Reshaping an antibody Fv against a bacterial nucleotidyltransferase domain

A tyrosine projects from a helix of the target, a bacterial polymerase beta nucleotidyltransferase domain-containing protein, and several side chains of the starting antibody gather around it. The site continues from this helix into a loop bearing consecutive isoleucines. All structures and binding changes here come from computation, not from laboratory measurement.

Target: MTDLNKLIEELNSELKKLYPDYNGVYFHGSRLKEKAQDDSDYDLVFIFNREIDWRFEEEIWRIVYNYDLKYNIIIDARIYSTTKIKSPLTPFKESVLSKSKYYAA

Starting Fv: VH: QVQLVQSGAEVKKPGSSVKVSCKASGGLGRKEGLGWVRQAPGQGLEWVGSVAVMFGIANYARKFQGRVTITADKSSNIAYMELTSLRFEDTAVYYCARVILYAGKGSSGRLLPTIDVWGQGTTVTVSS VL: QSALTQPPSASGSPGQSVTISCTGTYNNIGSYNSVSWYQQHAGKVPKLMIFEVSKRASGVPDRFSGSKSGNTASLTVSGLQAEDEADYYCSSKDNDTLNLVFGGGTKLTVL

Co-folded model of the target and the binder:
């Protein structure tokens, strides 16, 4: 059985150790509201205080993949800087900022 | 449309090694990998292992643990399967396969590996 | 020996239905909705027919259907046609790993 809070606590702890500029993660999407069917992804939006490039995204995706394996789930991981999650706004970013649960690291 | 193209047939002596390559045209996402399935003459399908190409993380069937190494070059989307200490019973067609961990909308939120694309096969013959 | 057990052969006449069984354990078929079925014509590469127990792959006719009960999965081919003559293999996720296990295969003959 997957315990979402335990998963996120472990992820936050590991990311903070590796990256001092890690701020936290938004849990977004259908699984947040306990209306999810078994076939829904876990939508996680990770926030760092740095410029985000493809190489850094791959580092984060690799770490997250270990949690996919450990919990036997699929995490849809997206990575934004503290500034880029807020500007320029898109419908997705507005939804994340207004309708997600945030877990500060 | 992903196509899997494998290296050509190999004839090897017992005790030697073989390395088979597989290129995935059209790229692979982070939730996709390349796997290997073999079929000995007149026999069924047998899982060897796979690799998450983006991350270089491999998994091996217990039967092959210690004799097989599966690696990947993410920049070219090529996977390699190397089988060592070859025996006569390793004679088979070795298929490359795309392994989908998540097939998009309608799939479960769990890791349920599925082979959706097969390569043409590479015949490996172990003969003295 | 194969981790999943299939009958070595099955047969039916054109227009009939045939069901091929695939029996595993709790640790593969029982625990996971990960059963796939592959069709292999003589001399050809395998082709995905069914995945996640009952979902048809793209382009597969709806006369092919899959199900499971407990540790046993089933492939049913209704309205048999000559081109359905092939070998059929089941597979499943093995434990909490990314490894697969296969059945030994069933040769389907259309009489």
């Amino acid at each position: 059985m997957t315990d979402l809070n335990k998963l996120i606590e472990e992820l936050n702890s590991e990311l903070k150790k590796l990256y001092p500029d890690y701020n936290g993660v938004y849990f977004h999407g259908s699984r947040l509201k306990e209306k999810a069917q078994d076939d829904s992804d876990y939508d996680l939006v990770f926030i760092f205080n740095r410029e985000i490039d493809w190489r850094f995204e791959e580092e984060i995706w690799r770490i997250v993949y270990n949690y996919d394996l450990k919990y036997n789930i699929i995490i849809d991981a997206r990575i934004y800087s503290t500034t880029k999650i807020k500007s320029p706004l898109t419908p997705f970013k507005e939804s994340v900022l207004s309708k997600s649960k945030y877990y500060a690291a | 449309q992903v196509q899997l193209v494998q290296s050509g047939a190999e004839v090897k002596k017992p005790g030697s090694s073989v390395k088979v390559s597989c290129k995935a045209s059209g790229g692979l996402g982070r939730k996709e990998g390349l796997g290997w399935v073999r079929q000995a003459p007149g026999q069924g399908l047998e899982w060897v292992g796979s690799v998450a190409v983006m991350f270089g993380i491999a998994n091996y069937a217990r039967k092959f643990q210690g004799r097989v190494t599966i690696t990947a070059d993410k920049s070219s989307n090529i996977a390699y399967m190397e089988l060592t200490s070859l025996r006569f019973e390793d004679t088979a067609v070795y298929y490359c396969a795309r392994v989908i961990l998540y097939a998009g909308k309608g799939s479960s939120g769990r890791l349920l590996p599925t082979i959706d694309v097969w390569g043409q096969g590479t015949t490996v013959t172990v003969s003295s | 020996q194969s981790a999943l057990t299939q009958p070595p052969s099955a047969s039916g006449s054109p227009g009939q239905s045939v069901t091929i069984s695939c029996t595993g354990t709790y640790n593969n078929i029982g625990s996971y909705n990960s059963v796939s079925w592959y069709q292999q014509h003589a001399g050809k590469v395998p082709k995905l027919m069914i995945f996640e127990v009952s979902k048809r792959a793209s382009g597969v006719p709806d006369r092919f259907s899959g199900s499971k009960s407990g540790n046993t999965a089933s492939l049913t081919v209704s309205g048999l046609q000559a081109e359905d003559e092939a070998d059929y293999y089941c597979s499943s996720k093995d434990n909490d790993t990314l490894n697969l296990v296969f059945g030994g295969g069933t040769k389907l003959t259309v009489l």

Binder residues are marked HC (heavy chain) or LC (light chain) and numbered sequentially along each chain, without an antibody numbering scheme. Unmarked residues belong to the target. Each candidate is made from, and compared with, the template, meaning the best design so far.

The first candidate is HC Phe55→Trp/HC Gly106→Phe. HC Phe55, in CDR-H2, rests against Trp61, Arg62 and Tyr65 on the helix, while HC Gly106, in CDR-H3, grazes Asp39. The pair is predicted to render the binder far less potent. No reliable bound structure emerges. Both replacements add bulk, and either may crowd the interface.

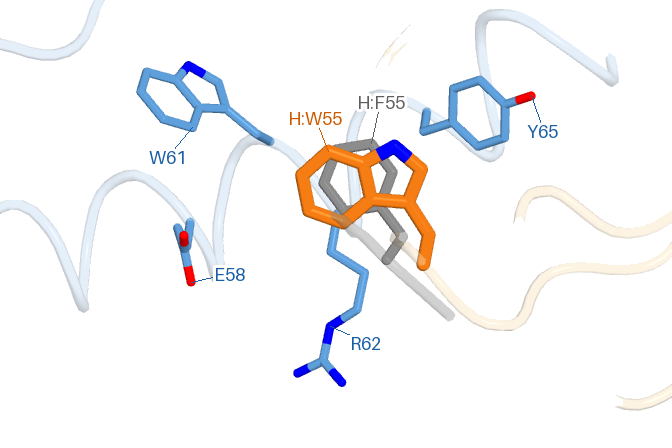
HC Phe55→Trp beside Trp61, Arg62 and Tyr65, with the old side chain gray, the new one orange and target residues blue. The close-ups each come from a single predicted structure, whose polar contacts are dashed; some don't hold up in repeat predictions, and the text doesn't count them.

Next comes HC Ala52→Gln/HC Phe55→Gln/HC Gly106→Val/LC Lys93→Tyr. HC Ala52 and HC Phe55 both lie against Tyr65, HC Gly106 skims Asp39, and LC Lys93 just reaches Asn72. Under these replacements, predicted affinity drops steeply. The placement becomes uncertain, perhaps because polar amides are a poor cover for the helix's aromatic rings.

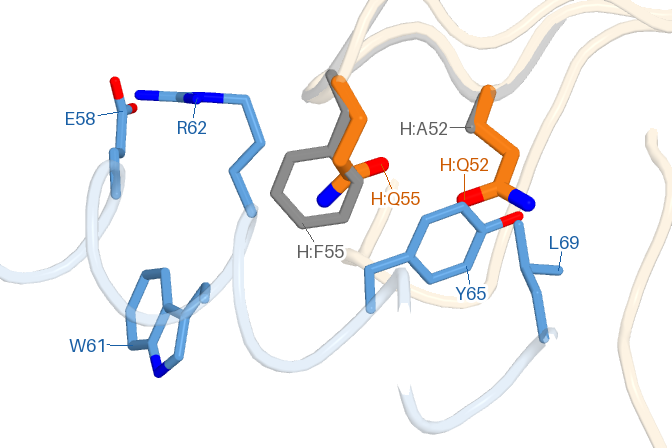
HC Phe55→Gln/HC Ala52→Gln overlaid on the template's pose near Trp61, Arg62 and Tyr65.

HC Arg110→Tyr changes a CDR-H3 residue that only brushes Asn72, Ile73 and Ile74. This variant is expected to bind much more weakly than the template. It finds no dependable pose, which such faint contacts do not explain. The arginine may support the loop's shape or complement the acidic surroundings.

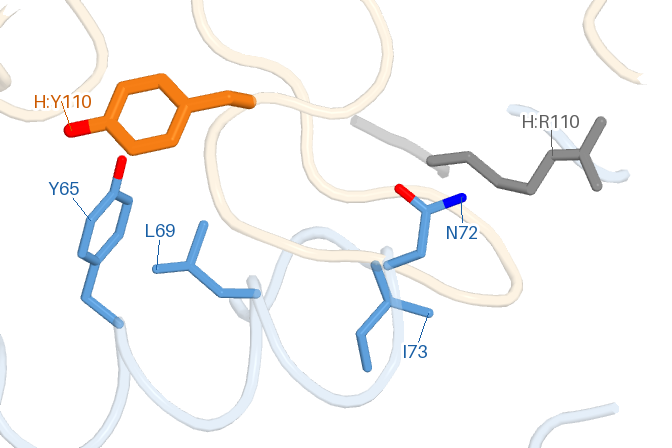
HC Arg110→Tyr overlaid on the template's pose near Asn72 and Ile73.

HC Phe55→Leu/HC Gly106→Leu/HC Leu111→Ala/LC Tyr32→Asn spans the site. HC Phe55 covers the helix, HC Leu111 nestles against Leu69, Asn72, Ile73 and Ile74, and HC Gly106 and LC Tyr32 lightly touch Asp39 and Asn72, respectively. The computed outcome is a large loss. The complex is no longer well defined, plausibly because two hydrophobic anchors shrink at once.

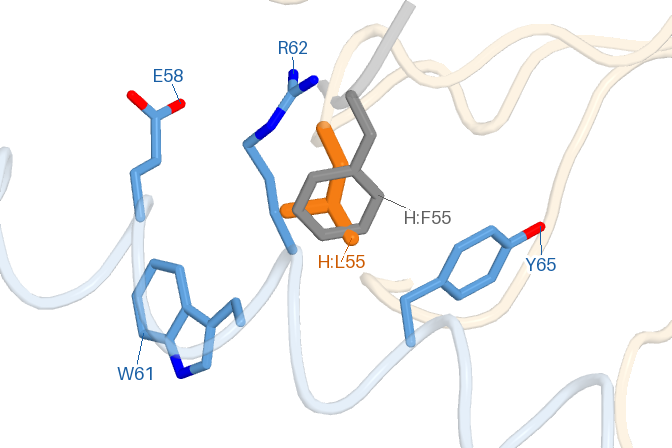
HC Phe55→Leu beside Trp61, Arg62 and Tyr65.

HC Ser108→Gly removes a CDR-H3 side chain at a position in marginal contact with Asp39. The prediction: likely a better binder than the template. The glycine meets Asp39 just as faintly, so that contact offers no explanation, though greater backbone freedom may help the loop settle. This candidate becomes the template.

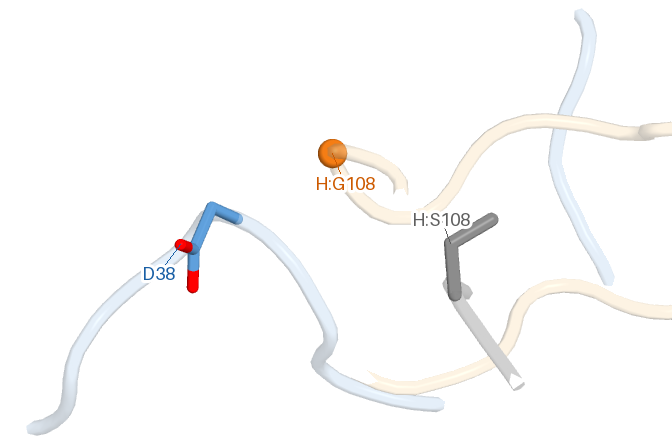
HC Ser108→Gly near Asp38, with the earlier binder overlaid on the new pose.

In HC Ser107→Tyr/LC Tyr32→Leu, the serine has no persistent partner on the target and the original tyrosine grazes Asn72. The pair is predicted to render the binder less potent. Neither new residue makes lasting contact, so the added hydrophobic surface probably earns nothing, although the contacts say little about the decline.

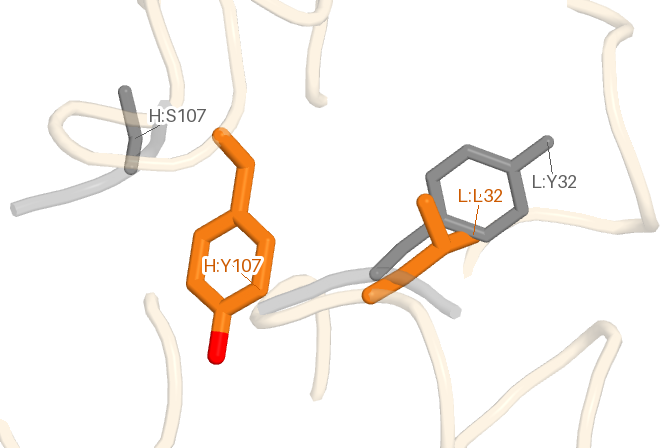
HC Ser107→Tyr/LC Tyr32→Leu, with the template overlaid on the new pose and no target residue near enough to draw.

HC Met54→Ser alters a CDR-H2 residue that skims Trp61 and Arg62. Under this replacement, computed affinity falls sharply. No trustworthy pose remains. The light contacts hardly account for this, but the methionine may shelter the edge of the patch around HC Phe55 as a short, polar serine cannot.

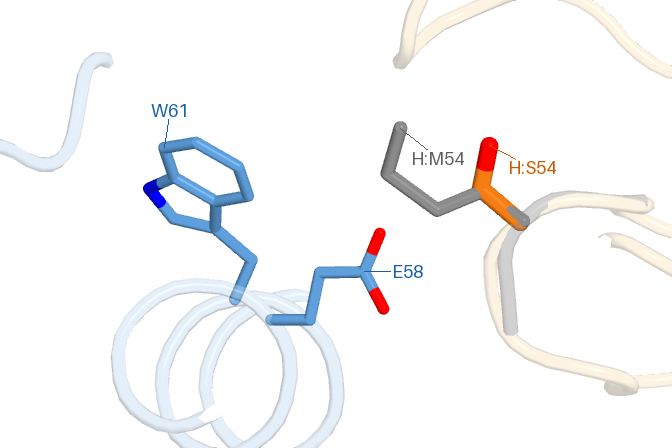
HC Met54→Ser overlaid on the template's pose near Glu58 and Trp61.

HC Leu101→Ile/HC Ser107→Ala/HC Arg110→Pro/HC Leu111→Phe lies wholly in CDR-H3. HC Leu101 presses on Tyr65, HC Ser107 is free of the target, and HC Arg110 leans on Asn72. HC Leu111 contacts Leu69 and Asn72 through Ile74, and shares a backbone hydrogen bond with Asn72. This variant is expected to bind far more weakly. Its position on the target is unresolved. Proline could distort the backbone beside that bond, or phenylalanine could overfill the neighboring space.

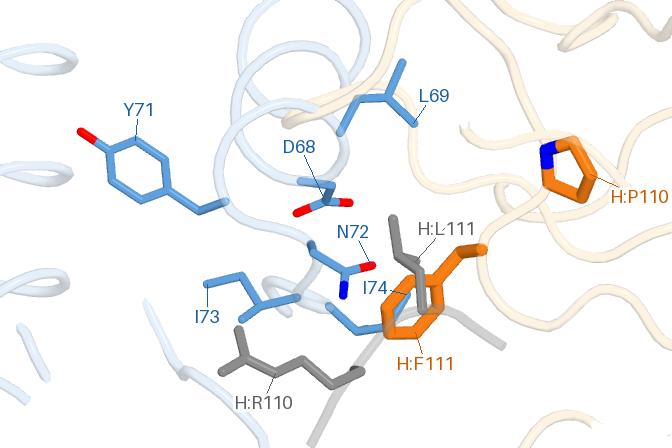
HC Leu111→Phe/HC Arg110→Pro overlaid on the template's pose near Leu69, Asn72, Ile73 and Ile74.

The next candidate is HC Arg30→Leu/HC Phe55→Thr/HC Lys105→Asn/HC Leu111→Ile. HC Arg30, in CDR-H1, lies on Trp61 and forms a salt bridge with Asp76, and HC Lys105 grazes Asp39. HC Phe55 and HC Leu111 hold the helix and loop, with backbone hydrogen bonds to Arg62 and Asn72, respectively. The predicted outcome against the template is a heavy loss. No clear binding mode appears. Losing an aromatic ring and two positive charges could each contribute.

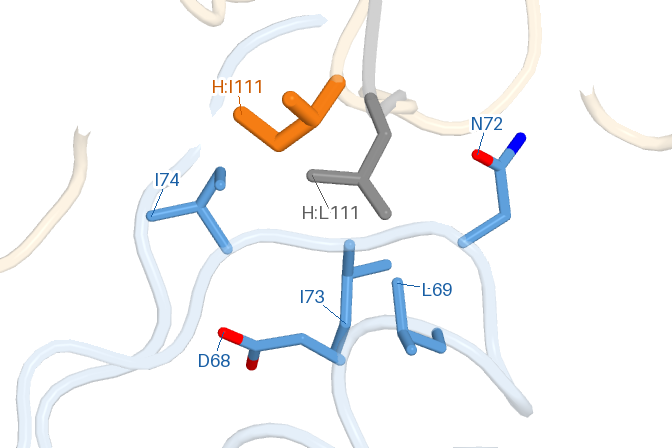
HC Leu111→Ile overlaid on the template's pose near Leu69, Asn72, Ile73 and Ile74.

In HC Arg30→Asp/HC Leu101→Phe/HC Ala103→Asn/HC Gly108→Ala, the arginine engages Trp61 and Asp76, the leucine meets Tyr65, the original alanine has no stable contact, and the glycine brushes Asp39. The prediction: likely a much poorer binder. The model cannot place it reliably. An aspartate facing Asp76 may be repelled, though any of the other replacements could share the blame.

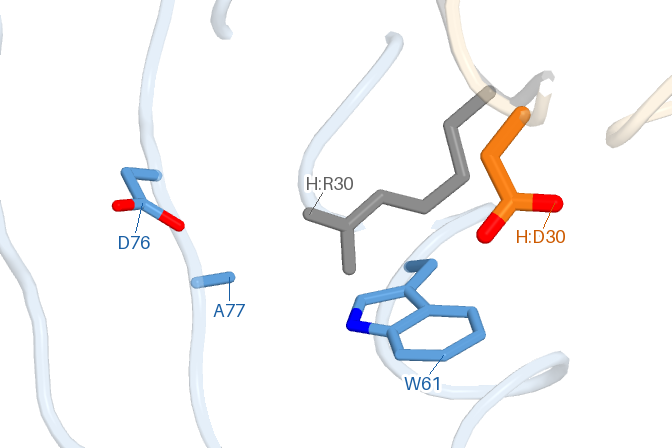
HC Arg30→Asp overlaid on the template's pose near Trp61, Asp76 and Ala77.

HC Ala58→Thr/LC Tyr32→Asp pairs a CDR-H2 position that has no regular target contact with the CDR-L1 tyrosine at the fringe of Asn72. Together they are predicted to render the binder more potent. HC Thr58 stays clear of the target and LC Asp32 still only grazes Asn72, but LC Asn95 gains a hydrogen bond to Asn72. The benefit may therefore be indirect, and neither replacement can claim it alone. Both enter the template.

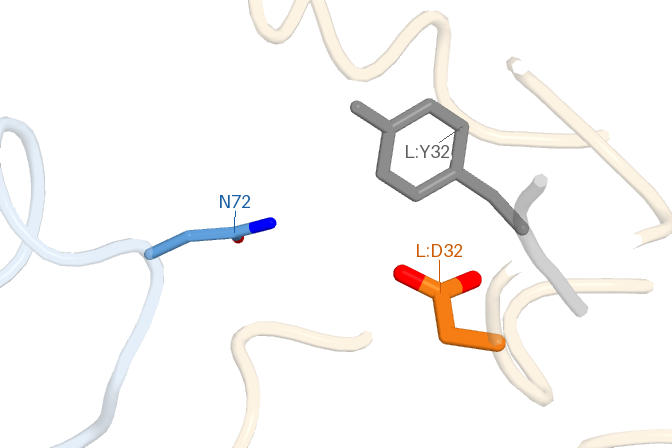
LC Tyr32→Asp beside Asn72.

HC Arg30→Tyr/HC Lys31→Arg/HC Gly33→Glu/HC Pro113→Arg centers on CDR-H1. HC Arg30 engages Trp61 and Asp76, while HC Lys31 forms a salt bridge with Asp68 and hydrogen-bonds to the Ile75 backbone. HC Gly33 and HC Pro113 have no lasting partners. Under this set, predicted affinity moves upward.

HC Tyr30 stays on Trp61 but gives up the salt bridge. HC Arg31 keeps both of the lysine's interactions and also lies against Ile74, HC Glu33 hydrogen-bonds to Tyr65, and HC Arg113 makes no steady contact. HC Leu111 shifts from Leu69 to Asp68, and LC Leu98 reaches Asn72. The added packing and hydrogen bond plausibly outweigh the lost charge pair, though no single replacement is isolated. All four join the template.

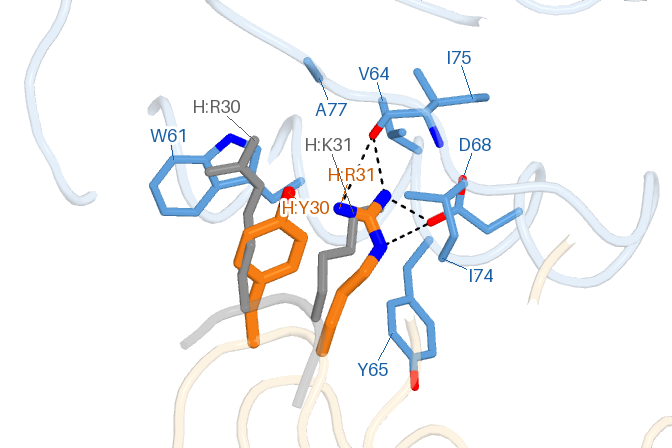
HC Lys31→Arg/HC Arg30→Tyr among Trp61, Tyr65, Asp68, Ile74 and Ile75.

HC Arg31→Lys/HC Met54→Gly/HC Tyr102→Trp/HC Leu111→Met follows. HC Arg31 links Asp68, Ile74 and Ile75, HC Met54 now rests on Glu58, HC Tyr102 skims Ile74, and HC Leu111 sits against Asp68 and Asn72 through Ile74. This variant is predicted to show much weaker binding than the template. It has no convincing pose. Removing the methionine at HC position 54 is one suspect, given the earlier result with serine.

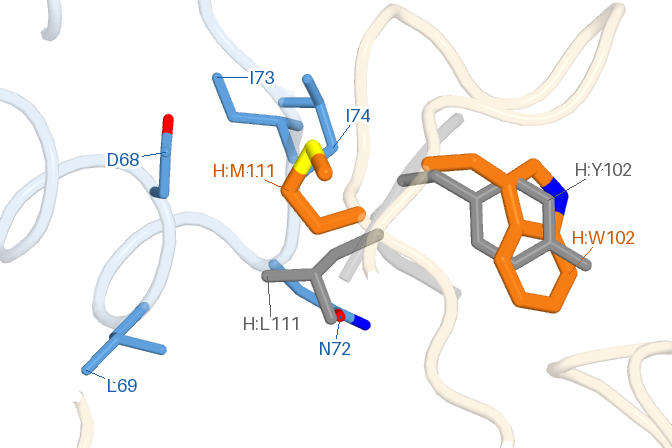
HC Leu111→Met/HC Tyr102→Trp overlaid on the template's pose near Asp68, Asn72, Ile73 and Ile74.

HC Leu111→Arg changes only the residue that lies against Asp68, Asn72, Ile73 and Ile74 and pairs with the Asn72 backbone. The computed outcome is a large loss. The arginine keeps that backbone bond and the loop contacts and adds a hydrogen bond to Tyr65, but leaves Asp68. HC Gly109 loses its backbone bond with Ile74 and, along with HC Ser107, bonds to the Asp38 backbone instead. The long, charged side chain seems to pull CDR-H3 out of register, at a cost the new bonds do not repay.

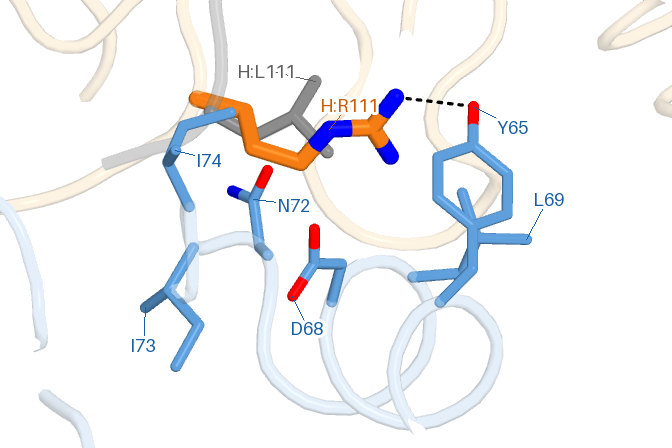
HC Leu111→Arg among Tyr65, Asp68, Asn72, Ile73 and Ile74.

In HC Glu33→Val/HC Phe55→His/HC Arg110→Gln/LC Lys93→Tyr, the glutamate and lysine hydrogen-bond to Tyr65 and Asn72, respectively. The phenylalanine covers Trp61, Arg62 and Tyr65, and the arginine brushes Asn72 and Ile73. The prediction: likely a far poorer binder. The pose is indeterminate. Valine cannot make the glutamate's hydrogen bond, and histidine may be too polar for the helix face.

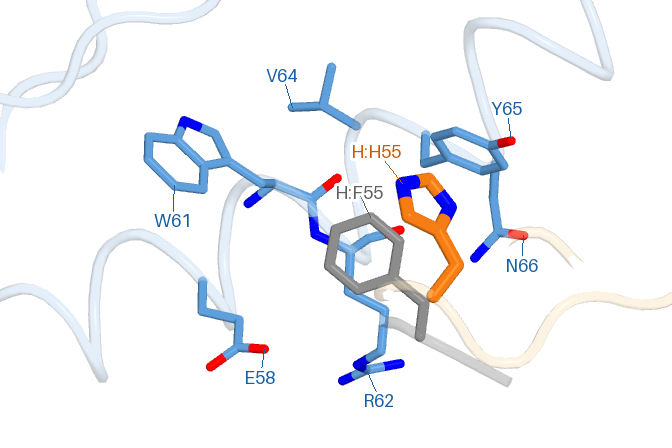
HC Phe55→His overlaid on the template's pose near Trp61, Arg62 and Tyr65.

HC Phe55→Val/HC Gly109→Arg alters that same helix contact and a glycine whose backbone hydrogen-bonds to Asp41 and Ile74. The pair is expected to render the binder much less potent. HC Val55 keeps Arg62 and Tyr65 but misses Trp61, HC Met54 leaves Glu58, and HC Tyr30 picks up Tyr65. HC Arg109 touches Ser40 and forms a salt bridge with Asp41, but both backbone bonds vanish. The salt bridge apparently cannot offset the thinner packing and lost backbone pairing.

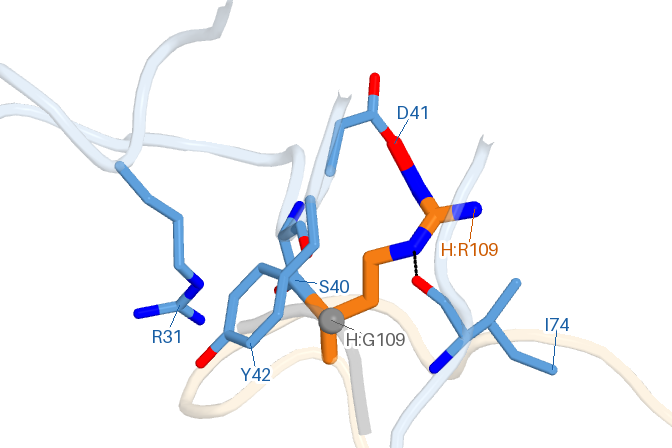
HC Gly109→Arg near Ser40, Asp41, Tyr42 and Ile74.

The best design overall carries HC Arg30→Tyr/HC Lys31→Arg/HC Gly33→Glu/HC Ala58→Thr/HC Ser108→Gly/HC Pro113→Arg/LC Tyr32→Asp. It is predicted to bind far better than the starting Fv, with a confidently modelled interface.

Final Fv: VH: QVQLVQSGAEVKKPGSSVKVSCKASGGLGYREELGWVRQAPGQGLEWVGSVAVMFGITNYARKFQGRVTITADKSSNIAYMELTSLRFEDTAVYYCARVILYAGKGSGGRLLRTIDVWGQGTTVTVSS VL: QSALTQPPSASGSPGQSVTISCTGTYNNIGSDNSVSWYQQHAGKVPKLMIFEVSKRASGVPDRFSGSKSGNTASLTVSGLQAEDEADYYCSSKDNDTLNLVFGGGTKLTVL

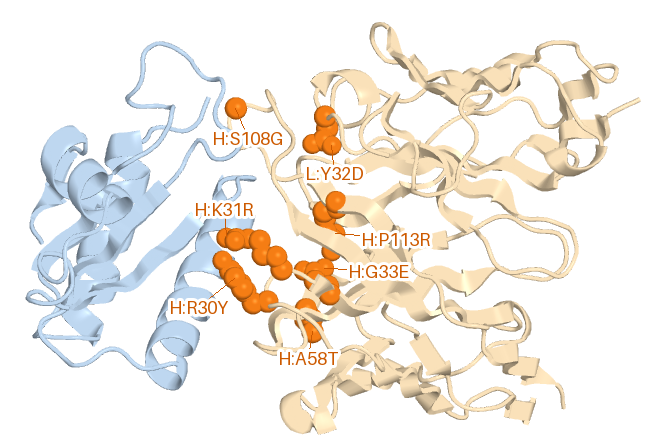
The final complex, with the target pale blue, the binder pale orange and side chains that differ from the start as orange spheres.

On the helix, the predictions favor hydrophobic cover for Trp61, Arg62 and Tyr65. HC Phe55 spans all three, supported by HC Tyr30 on Trp61, by HC Ala52, HC Ile57 and HC Leu101 on Tyr65, and by HC Met54 beside Glu58. Along the loop from Asn72 to Ile74, they favor leucine at HC position 111 and glycine at HC position 109, both pairing with the target's backbone, with LC Leu98 against Leu69 and Asn72. Polar partners complete the favored interface: HC Arg31 for Asp68 and the Ile75 backbone, framework HC Lys74 for Glu58, HC Glu33 for Tyr65, and LC Lys93 and LC Asn95 for Asn72.

The predictions argue against serine at HC position 54, tyrosine at HC position 110 and arginine at HC position 111, each tested alone. Every candidate that replaces HC Phe55 also fares much worse, though always with other changes present. New polar contacts appear to be a poor trade when they cost the backbone pairing with Ile74.